The target is the general stress protein CsbD: MENNKLTLHAPWEEVKEKIKERVIGLTDEDLAYEEGHEDALLDRLARKMNRSTEEVKQFIESISFNKDIAS

The starting antibody Fv, its heavy chain (HC) and light chain (LC) each numbered sequentially, is: VH: QVQLQQSGPRLVRPSQTLSLTCAISGDSVTNSDVRWSWIRQSPSRGLEWLGRTRYSSKWLNDYAVSVKSRITVNPDTSRNQFTLQLNSVTPEDTALYYCARVRFDKDNVMAQHIDYWGQGTLVTVSS VL: QSALTQPASVSGSPGQSITISCTGTSSDSSKNMIVNWYQQHPDKAPKVLLYENSKRASGVSSRFSGSKSGNTASLTISGLQAEDQADYHCSSVDLSLGLVFGGGTKLTVL

Modelled complex:
């Protein structure tokens, strides 16, 4: 059974803003998240985005990895 | 009325950094209701989004996967402009480069569109 | 390769109506695309014609209309005129890829 842990490469508050830029119409309430309750976040977003929880998880982790090029 | 005026060199050597500037009039680079983007166009790839920056309490960036290891988009609030830096260029980076303002409608999920384009800068990567 | 697919070319005679299609082909765009259309004349920057599938930008003639059904968006130009000869690009936001564009459609007015 695959677990639903989120592996983030940036603080959640930064990741939230990137998600809102990509998926316009999501609110801070939609993106409410507590450590250890990733399933609730993923289920809620999957319903709102009409996607699977695995698609949402992959999206969040991918967008958290988006970073500047080192100088 | 918003205008986006581009500047920068038109010839860049392979392995060097491509740098372009987009000066904004009629709006502020800190306008949190829009996103400031770079897009390029080539005969083989068509239009290709490269990345963007946006102010929302802090500067947030998003980059296309194809260039994310080489790209930086930087705002400059004192000059009301934003820049593109693309490192380690090859001849495949030869293209017509545009800056753009992206707007969205809060009532529509995933709805974003470009309402203003810069004039375009043809950049050739050649030795 | 492309998340949005357009025909390479379309032609029509003055006065006729033509339609240019834009089909979402990625896992996200095939389900969830919201399409914009840009017109680009030779040697000029693109300009927005339609956004959010069917909304006309300011100053755009009502001869330009848009619709979406399933994974396909359509740009329709009625009363075709010589100055409509241009490249037309569809665009959307893809969940994985960000802002994406179709390959473009060259419209020839014969």
């Amino acid at each position: 059974m695959e677990n639903n842990k989120l592996t983030l490469h940036a603080p959640w508050e930064e990741v939230k803003e990137k998600i809102k830029e990509r998926v316009i119409g999501l609110t801070d309430e939609d993106l409410a998240y507590e450590e250890g309750h990733e399933d609730a976040l993923l289920d809620r977003l999957a319903r709102k985005m009409n996607r699977s929880t695995e698609e949402v998880k992959q999206f969040i982790e991918s967008i958290s990895f988006n970073k500047d090029i080192a100088s | 009325q918003v205008q986006l005026q581009q500047s920068g060199p038109r010839l860049v050597r392979p392995s060097q950094t491509l740098s372009l500037t987009c000066a904004i009039s009629g709006d502020s680079v800190t306008n949190s209701d829009v996103r400031w983007s770079w897009i390029r166009q080539s005969p083989s790839r068509g239009l290709e989004w490269l990345g963007r920056t946006r102010y929302s309490s802090k500067w947030l960036n998003d980059y296309a996967v194809s260039v994310k290891s080489r790209i930086t988009v930087n705002p400059d609030t004192s000059r009301n402009q934003f820049t593109l830096q693309l490192n380690s260029v090859t001849p495949e980076d030869t293209a017509l480069y545009y800056c753009a303002r992206v707007r969205f409608d809060k009532d529509n999920v995933m709805a974003q569109h470009i309402d203003y384009w810069g004039q375009g800068t043809l950049v050739t990567v050649s030795s | 390769q492309s998340a949005l697919t357009q025909p390479a070319s379309v032609s029509g005679s003055p006065g006729q109506s033509i339609t240019i299609s834009c089909t979402g082909t990625s896992s996200d765009s095939s389900k969830n695309m919201i399409v914009n259309w840009y017109q680009q004349h030779p040697d000029k920057a693109p300009k927005v014609l339609l956004y959010e599938n069917s909304k006309r930008a300011s100053g755009v003639s009502s001869r330009f209309s848009g619709s979406k059904s399933g994974n396909t968006a359509s740009l329709t130009i009625s009363g075709l005129q010589a100055e409509d000869q241009a490249d037309y690009h569809c665009s959307s936001v893809d969940l994985s890829l960000g802002l994406v564009f179709g390959g473009g459609t060259k419209l020839t007015v014969l």

All structures and outcomes here are computed by a model, and none has been checked by experiment.

Trial 1 pairs HC F104W with LC V93D. HC Phe104 rests against target Ile24, while LC Val93 has no consistent partner. The pair is predicted to strengthen binding and becomes the incumbent, the design on which edits are tried. HC Trp104 covers target Gly25 as well as Ile24, LC Asp93 grazes target Arg51, and HC Arg35 gains a hydrogen bond to the backbone of target Glu21. The broader ring plausibly covers this loop better, though neither edit is tested alone.

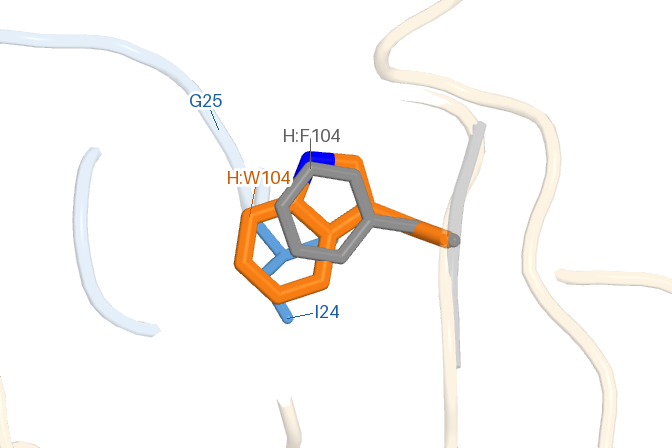
HC F104W with target Ile24 and Gly25, showing the old side chain in gray, the new in orange and the target's residues in blue. Dashes in these pictures mark polar contacts in a single prediction; a bond that most other predictions lack is treated as absent in the text.

Trial 2 is LC L95Y. The leucine lies against target Met49 and Phe59, and its backbone hydrogen-bonds to target Arg22. Computed binding goes down sharply. The model cannot place the variant reliably, perhaps because a bulky ring with a polar tip fits this hydrophobic patch poorly.

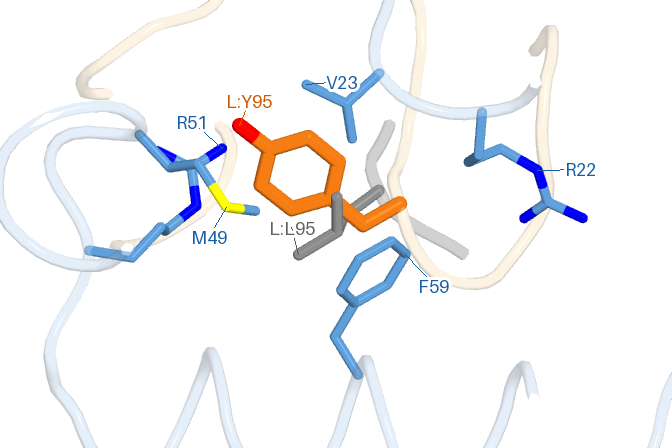
LC L95Y with target Arg22, Met49, Arg51 and Phe59.

Trial 3, LC G98R, replaces a glycine that just brushes target Arg22. The variant is far less likely to bind, by the model. Two positive charges now sit close together, and the pose shifts, breaking the salt bridge from LC Asp28 to target Arg51 while HC Arg35 and Arg52 pair with target Glu21. Repulsion may contribute, as may added bulk.

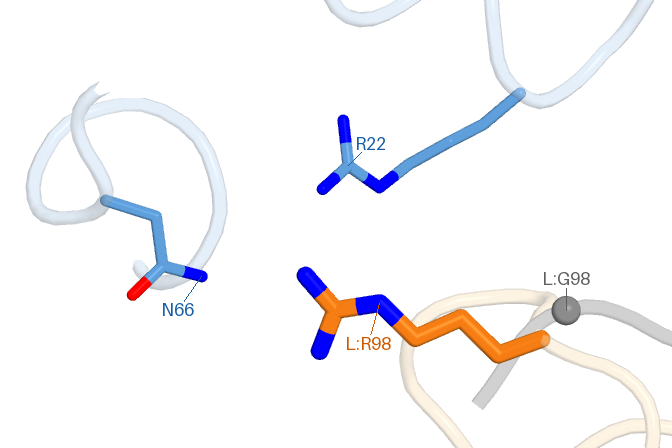
LC G98R with target Arg22 and Asn66.

Trial 4, LC G98Q, puts a neutral side chain at the same spot beside target Arg22. It is expected to hurt greatly. No dependable pose emerges, which suggests that charge is not the whole story: glycine's small size or backbone freedom may matter.

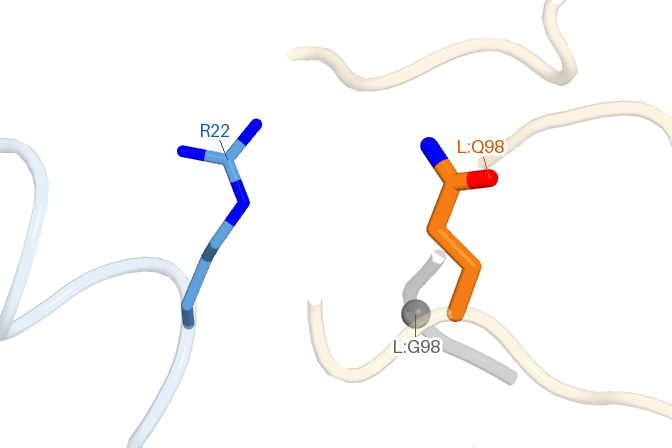
LC G98Q beside target Arg22.

Trial 5, LC D94G, removes an aspartate in only marginal contact with target Arg22. The result is far inferior by the score, and its placement is uncertain. So faint a contact does not explain this; the aspartate may help shape the third LC binding loop.

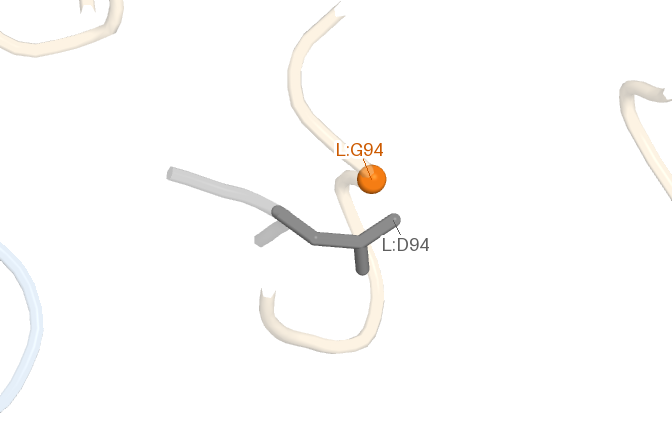
LC D94G, with no target residue near enough to show.

Trial 6 is HC Q112F, at a glutamine that leans on target Ile24. It is predicted to weaken binding. The ring still meets Ile24, while target Glu21 gains a salt bridge to HC Arg52 but also comes near the negative HC Asp62. These mixed changes offer no clear cause.

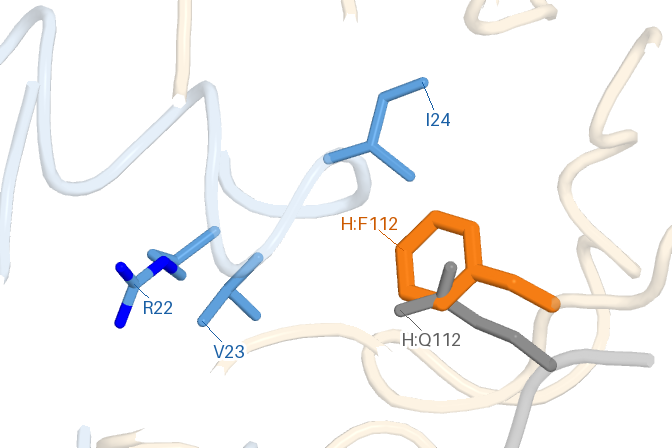
HC Q112F with target Arg22, Val23 and Ile24.

Trial 7, HC V109Y, enlarges a valine nestled among target Val23, Gly25 and Met49. Computed binding goes down. The tyrosine keeps Gly25 but trades the other two for target Leu26 and Lys48, probably because it is too large for the valine's hydrophobic niche.

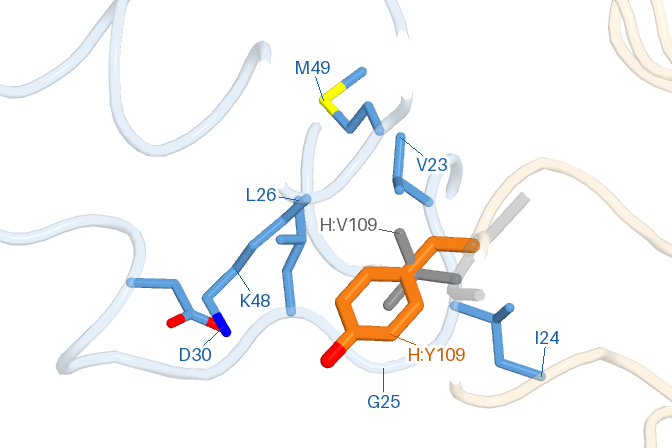
HC V109Y with target Val23, Gly25, Leu26, Lys48 and Met49.

Trial 8 combines HC K58H and LC G98D. The lysine forms a salt bridge with target Glu17, and the glycine skims target Arg22. Together the edits are expected to hurt badly, and the model settles on no trustworthy pose. A mostly neutral histidine could forfeit the bridge and an aspartate could crowd the glycine's site, but their effects cannot be separated.

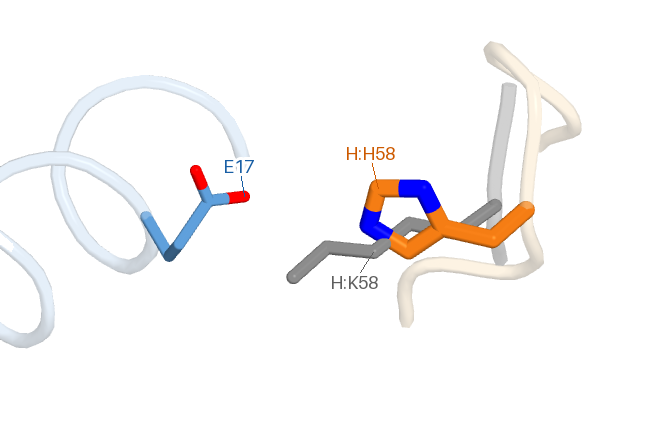
HC K58H with target Glu17, the variant overlaid on the incumbent's pose.

Trial 9, HC Q112L, again replaces the glutamine against target Ile24. The variant is less likely to bind, by the model, although leucine keeps that contact. Since both hydrophobic replacements fall short, glutamine's polar amide may be useful in a way the contacts do not reveal.

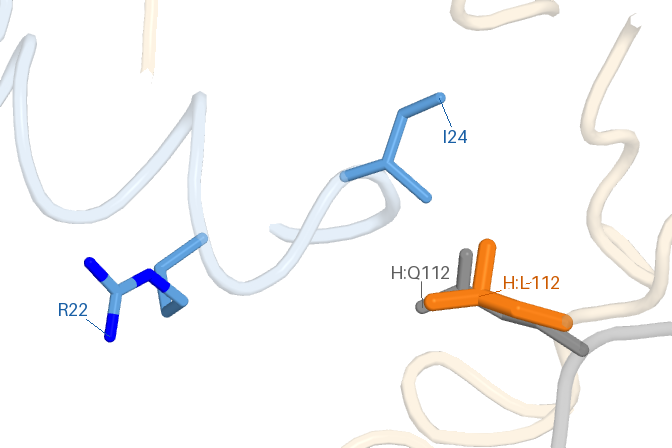
HC Q112L with target Arg22 and Ile24.

Trial 10 joins HC L60I to LC L95F. HC Leu60 lies along target Lys20 and Glu21; LC Leu95 meets target Met49, Phe59 and Arg22. Computed binding falls steeply, leaving no reliable structure to inspect. An aromatic ring may again misfit at LC 95, or isoleucine's branching near the backbone may disturb HC 60.

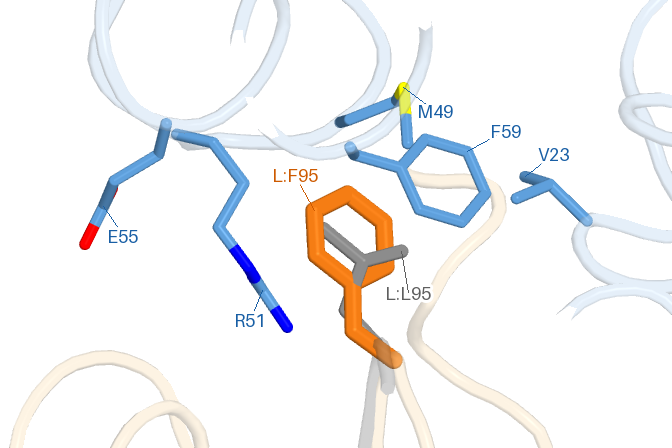
LC L95F with target Met49, Arg51, Glu55 and Phe59.

Trial 11 brings LC K31Y and LC L95I. The lysine lightly touches target Glu55, and the leucine occupies the target's Met49 and Phe59 patch. The pair is far inferior by the score. LC Ile95 stays on the patch but loses the backbone hydrogen bond to target Arg22. LC Tyr31 settles against target Arg51, while LC Asn32 lets go of Arg51 and Glu55. Either altered shape could be responsible.

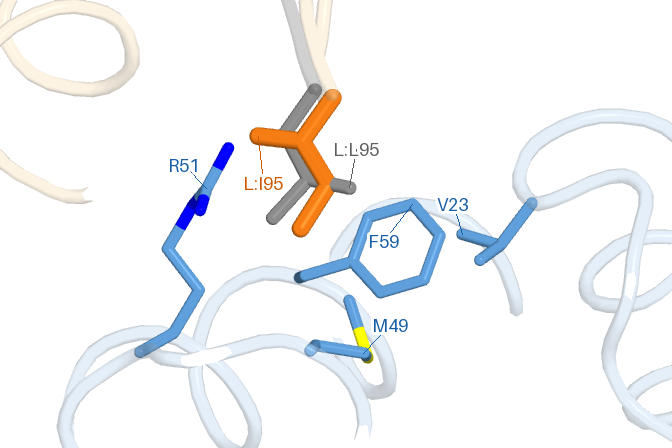
LC L95I with target Val23, Met49, Arg51 and Phe59.

Trial 12, LC D28E, lengthens an aspartate that is salt-bridged to target Arg51. Computed binding is about unchanged, and the incumbent stays. The glutamate finds no lasting partner, so this bridge seems to contribute little, as is common for ion pairs exposed to water.

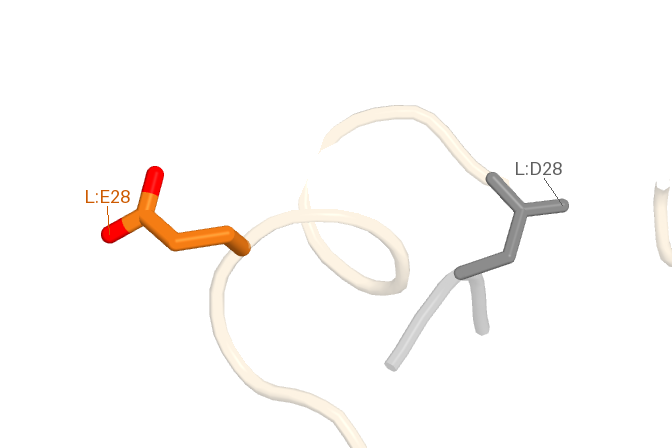
LC D28E, with no target residue within drawing range.

Trial 13, LC G98Y, swaps the glycine next to target Arg22 for an aromatic residue. It is predicted to weaken binding severely, and the pose cannot be trusted. With charged, polar and aromatic replacements faring alike, the likely need is for glycine itself.

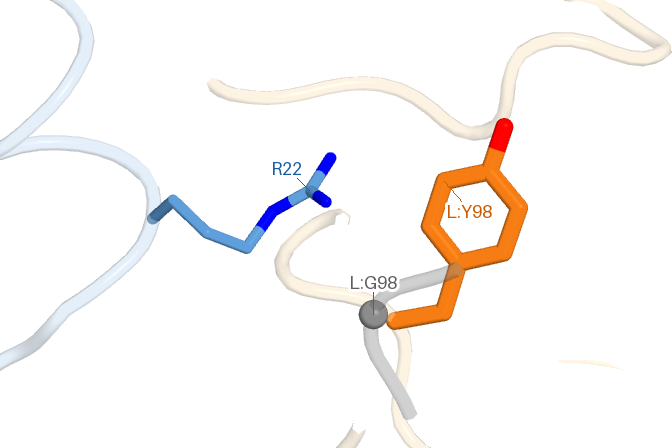
LC G98Y with target Arg22, the variant overlaid on the incumbent's pose.

Trial 14 is LC S96W, at a serine whose backbone hydrogen-bonds to target Arg22. The variant is roughly level by the score and is not kept. Tryptophan retains that bond, adds one to target Glu55, and spreads over target Gln58, Phe59 and Ser62. However, LC Asp28 and Asn32 release target Arg51, so gains and losses may cancel.

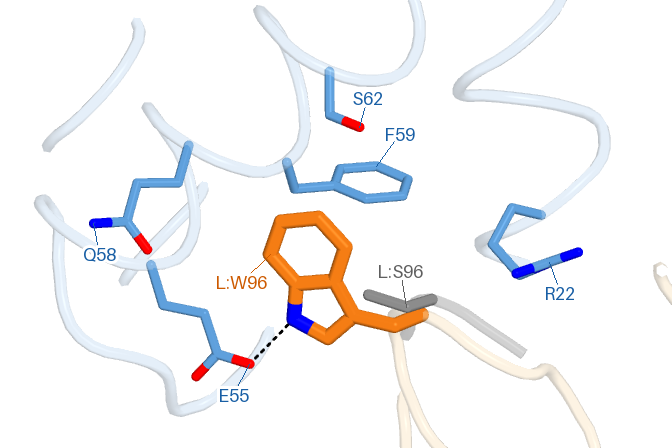
LC S96W with target Arg22, Glu55, Gln58, Phe59 and Ser62.

Trial 15, HC R35I, replaces an arginine that touches target Ile24 and hydrogen-bonds to the backbone of target Glu21 and Arg22. The edit is expected to help and enters the incumbent. Isoleucine keeps the Ile24 contact, and HC Arg52 takes over the backbone bonds, though LC Leu95 loses its own bond to Arg22. A compact hydrophobic group probably suits Ile24 when another arginine can satisfy the backbone.

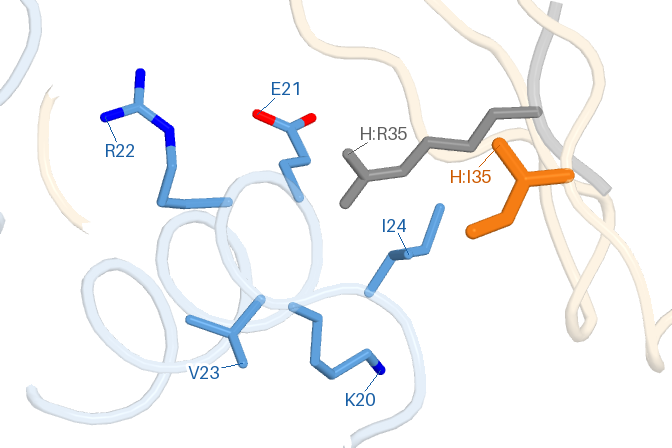
HC R35I with the target stretch from Lys20 to Ile24.

Trial 16, HC R54Y, changes another arginine lying against target Ile24. Predicted binding holds about steady, so the incumbent stands. The tyrosine keeps that contact and hydrogen-bonds to the backbone of target Gly25, which may only repay the cost of displacing water.

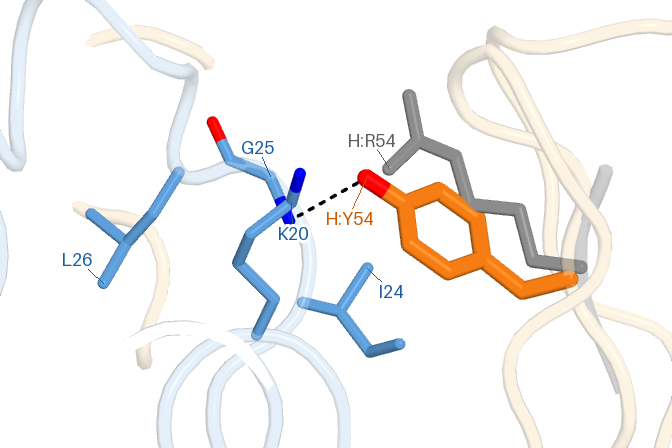
HC R54Y with target Lys20, Ile24, Gly25 and Leu26.

Trial 17, HC R54H, replaces the same arginine on target Ile24. Computed binding goes up, making this the incumbent. Histidine still touches Ile24, and HC Leu60 now reaches it as HC Arg52 withdraws from it. Being smaller than arginine or tyrosine, histidine may let its neighbors fit more comfortably.

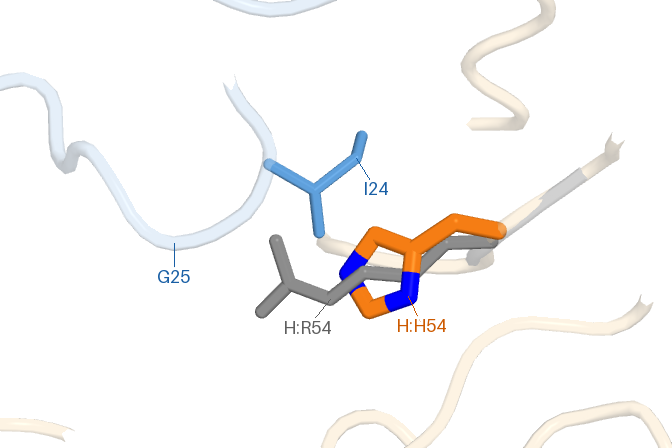
HC R54H with target Ile24 and Gly25.

Trial 18, HC N61K, alters an asparagine at the fringe of target Glu21. The variant is about as likely to bind, by the model, and is set aside. The lysine's contact is just as faint, so its charge apparently goes unused.

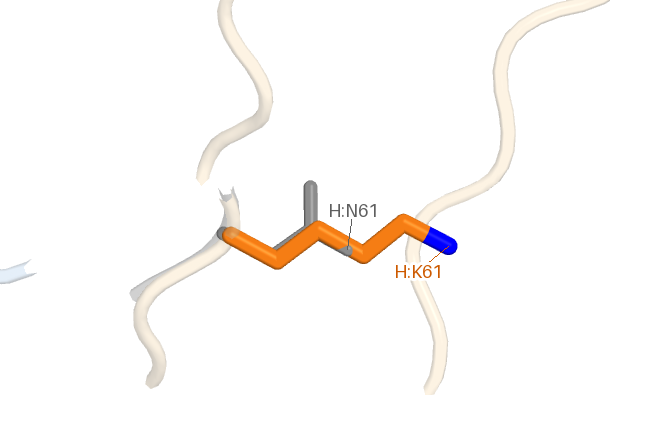
HC N61K, with no target residue close enough to appear.

The best design overall, far superior to the start by the score, carries HC R35I, R54H and F104W with LC V93D: VH: QVQLQQSGPRLVRPSQTLSLTCAISGDSVTNSDVIWSWIRQSPSRGLEWLGRTHYSSKWLNDYAVSVKSRITVNPDTSRNQFTLQLNSVTPEDTALYYCARVRWDKDNVMAQHIDYWGQGTLVTVSS VL: QSALTQPASVSGSPGQSITISCTGTSSDSSKNMIVNWYQQHPDKAPKVLLYENSKRASGVSSRFSGSKSGNTASLTISGLQAEDQADYHCSSDDLSLGLVFGGGTKLTVL

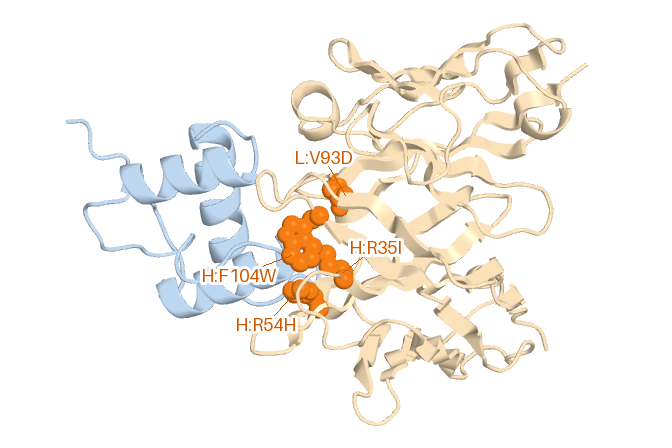
The final complex, with the target in pale blue, the binder in pale orange and side chains that differ from the start as orange spheres.

The predictions favor a binder that surrounds the target's Ile24 and Gly25 loop, with a compact hydrophobic residue at HC 35 and histidine at HC 54. Tryptophan at HC 104 covers the same loop, though its predicted benefit is seen only alongside LC Asp93. Around target Met49, they favor modest aliphatic side chains: HC Val109, and LC Leu95, which also meets target Phe59. Polar contacts complete the modelled site, with HC Arg52 on the target backbone and salt bridges from HC Lys58 to target Glu17 and from HC Asp62 to target Arg22, none tested in isolation.

The predictions also favor keeping LC Gly98, LC Asp94 and the polar HC Gln112, and avoiding tyrosine at LC 95 or HC 109. Extra contacts alone, such as those of tryptophan at LC 96, bring no expected gain; fit appears to count for more than reach.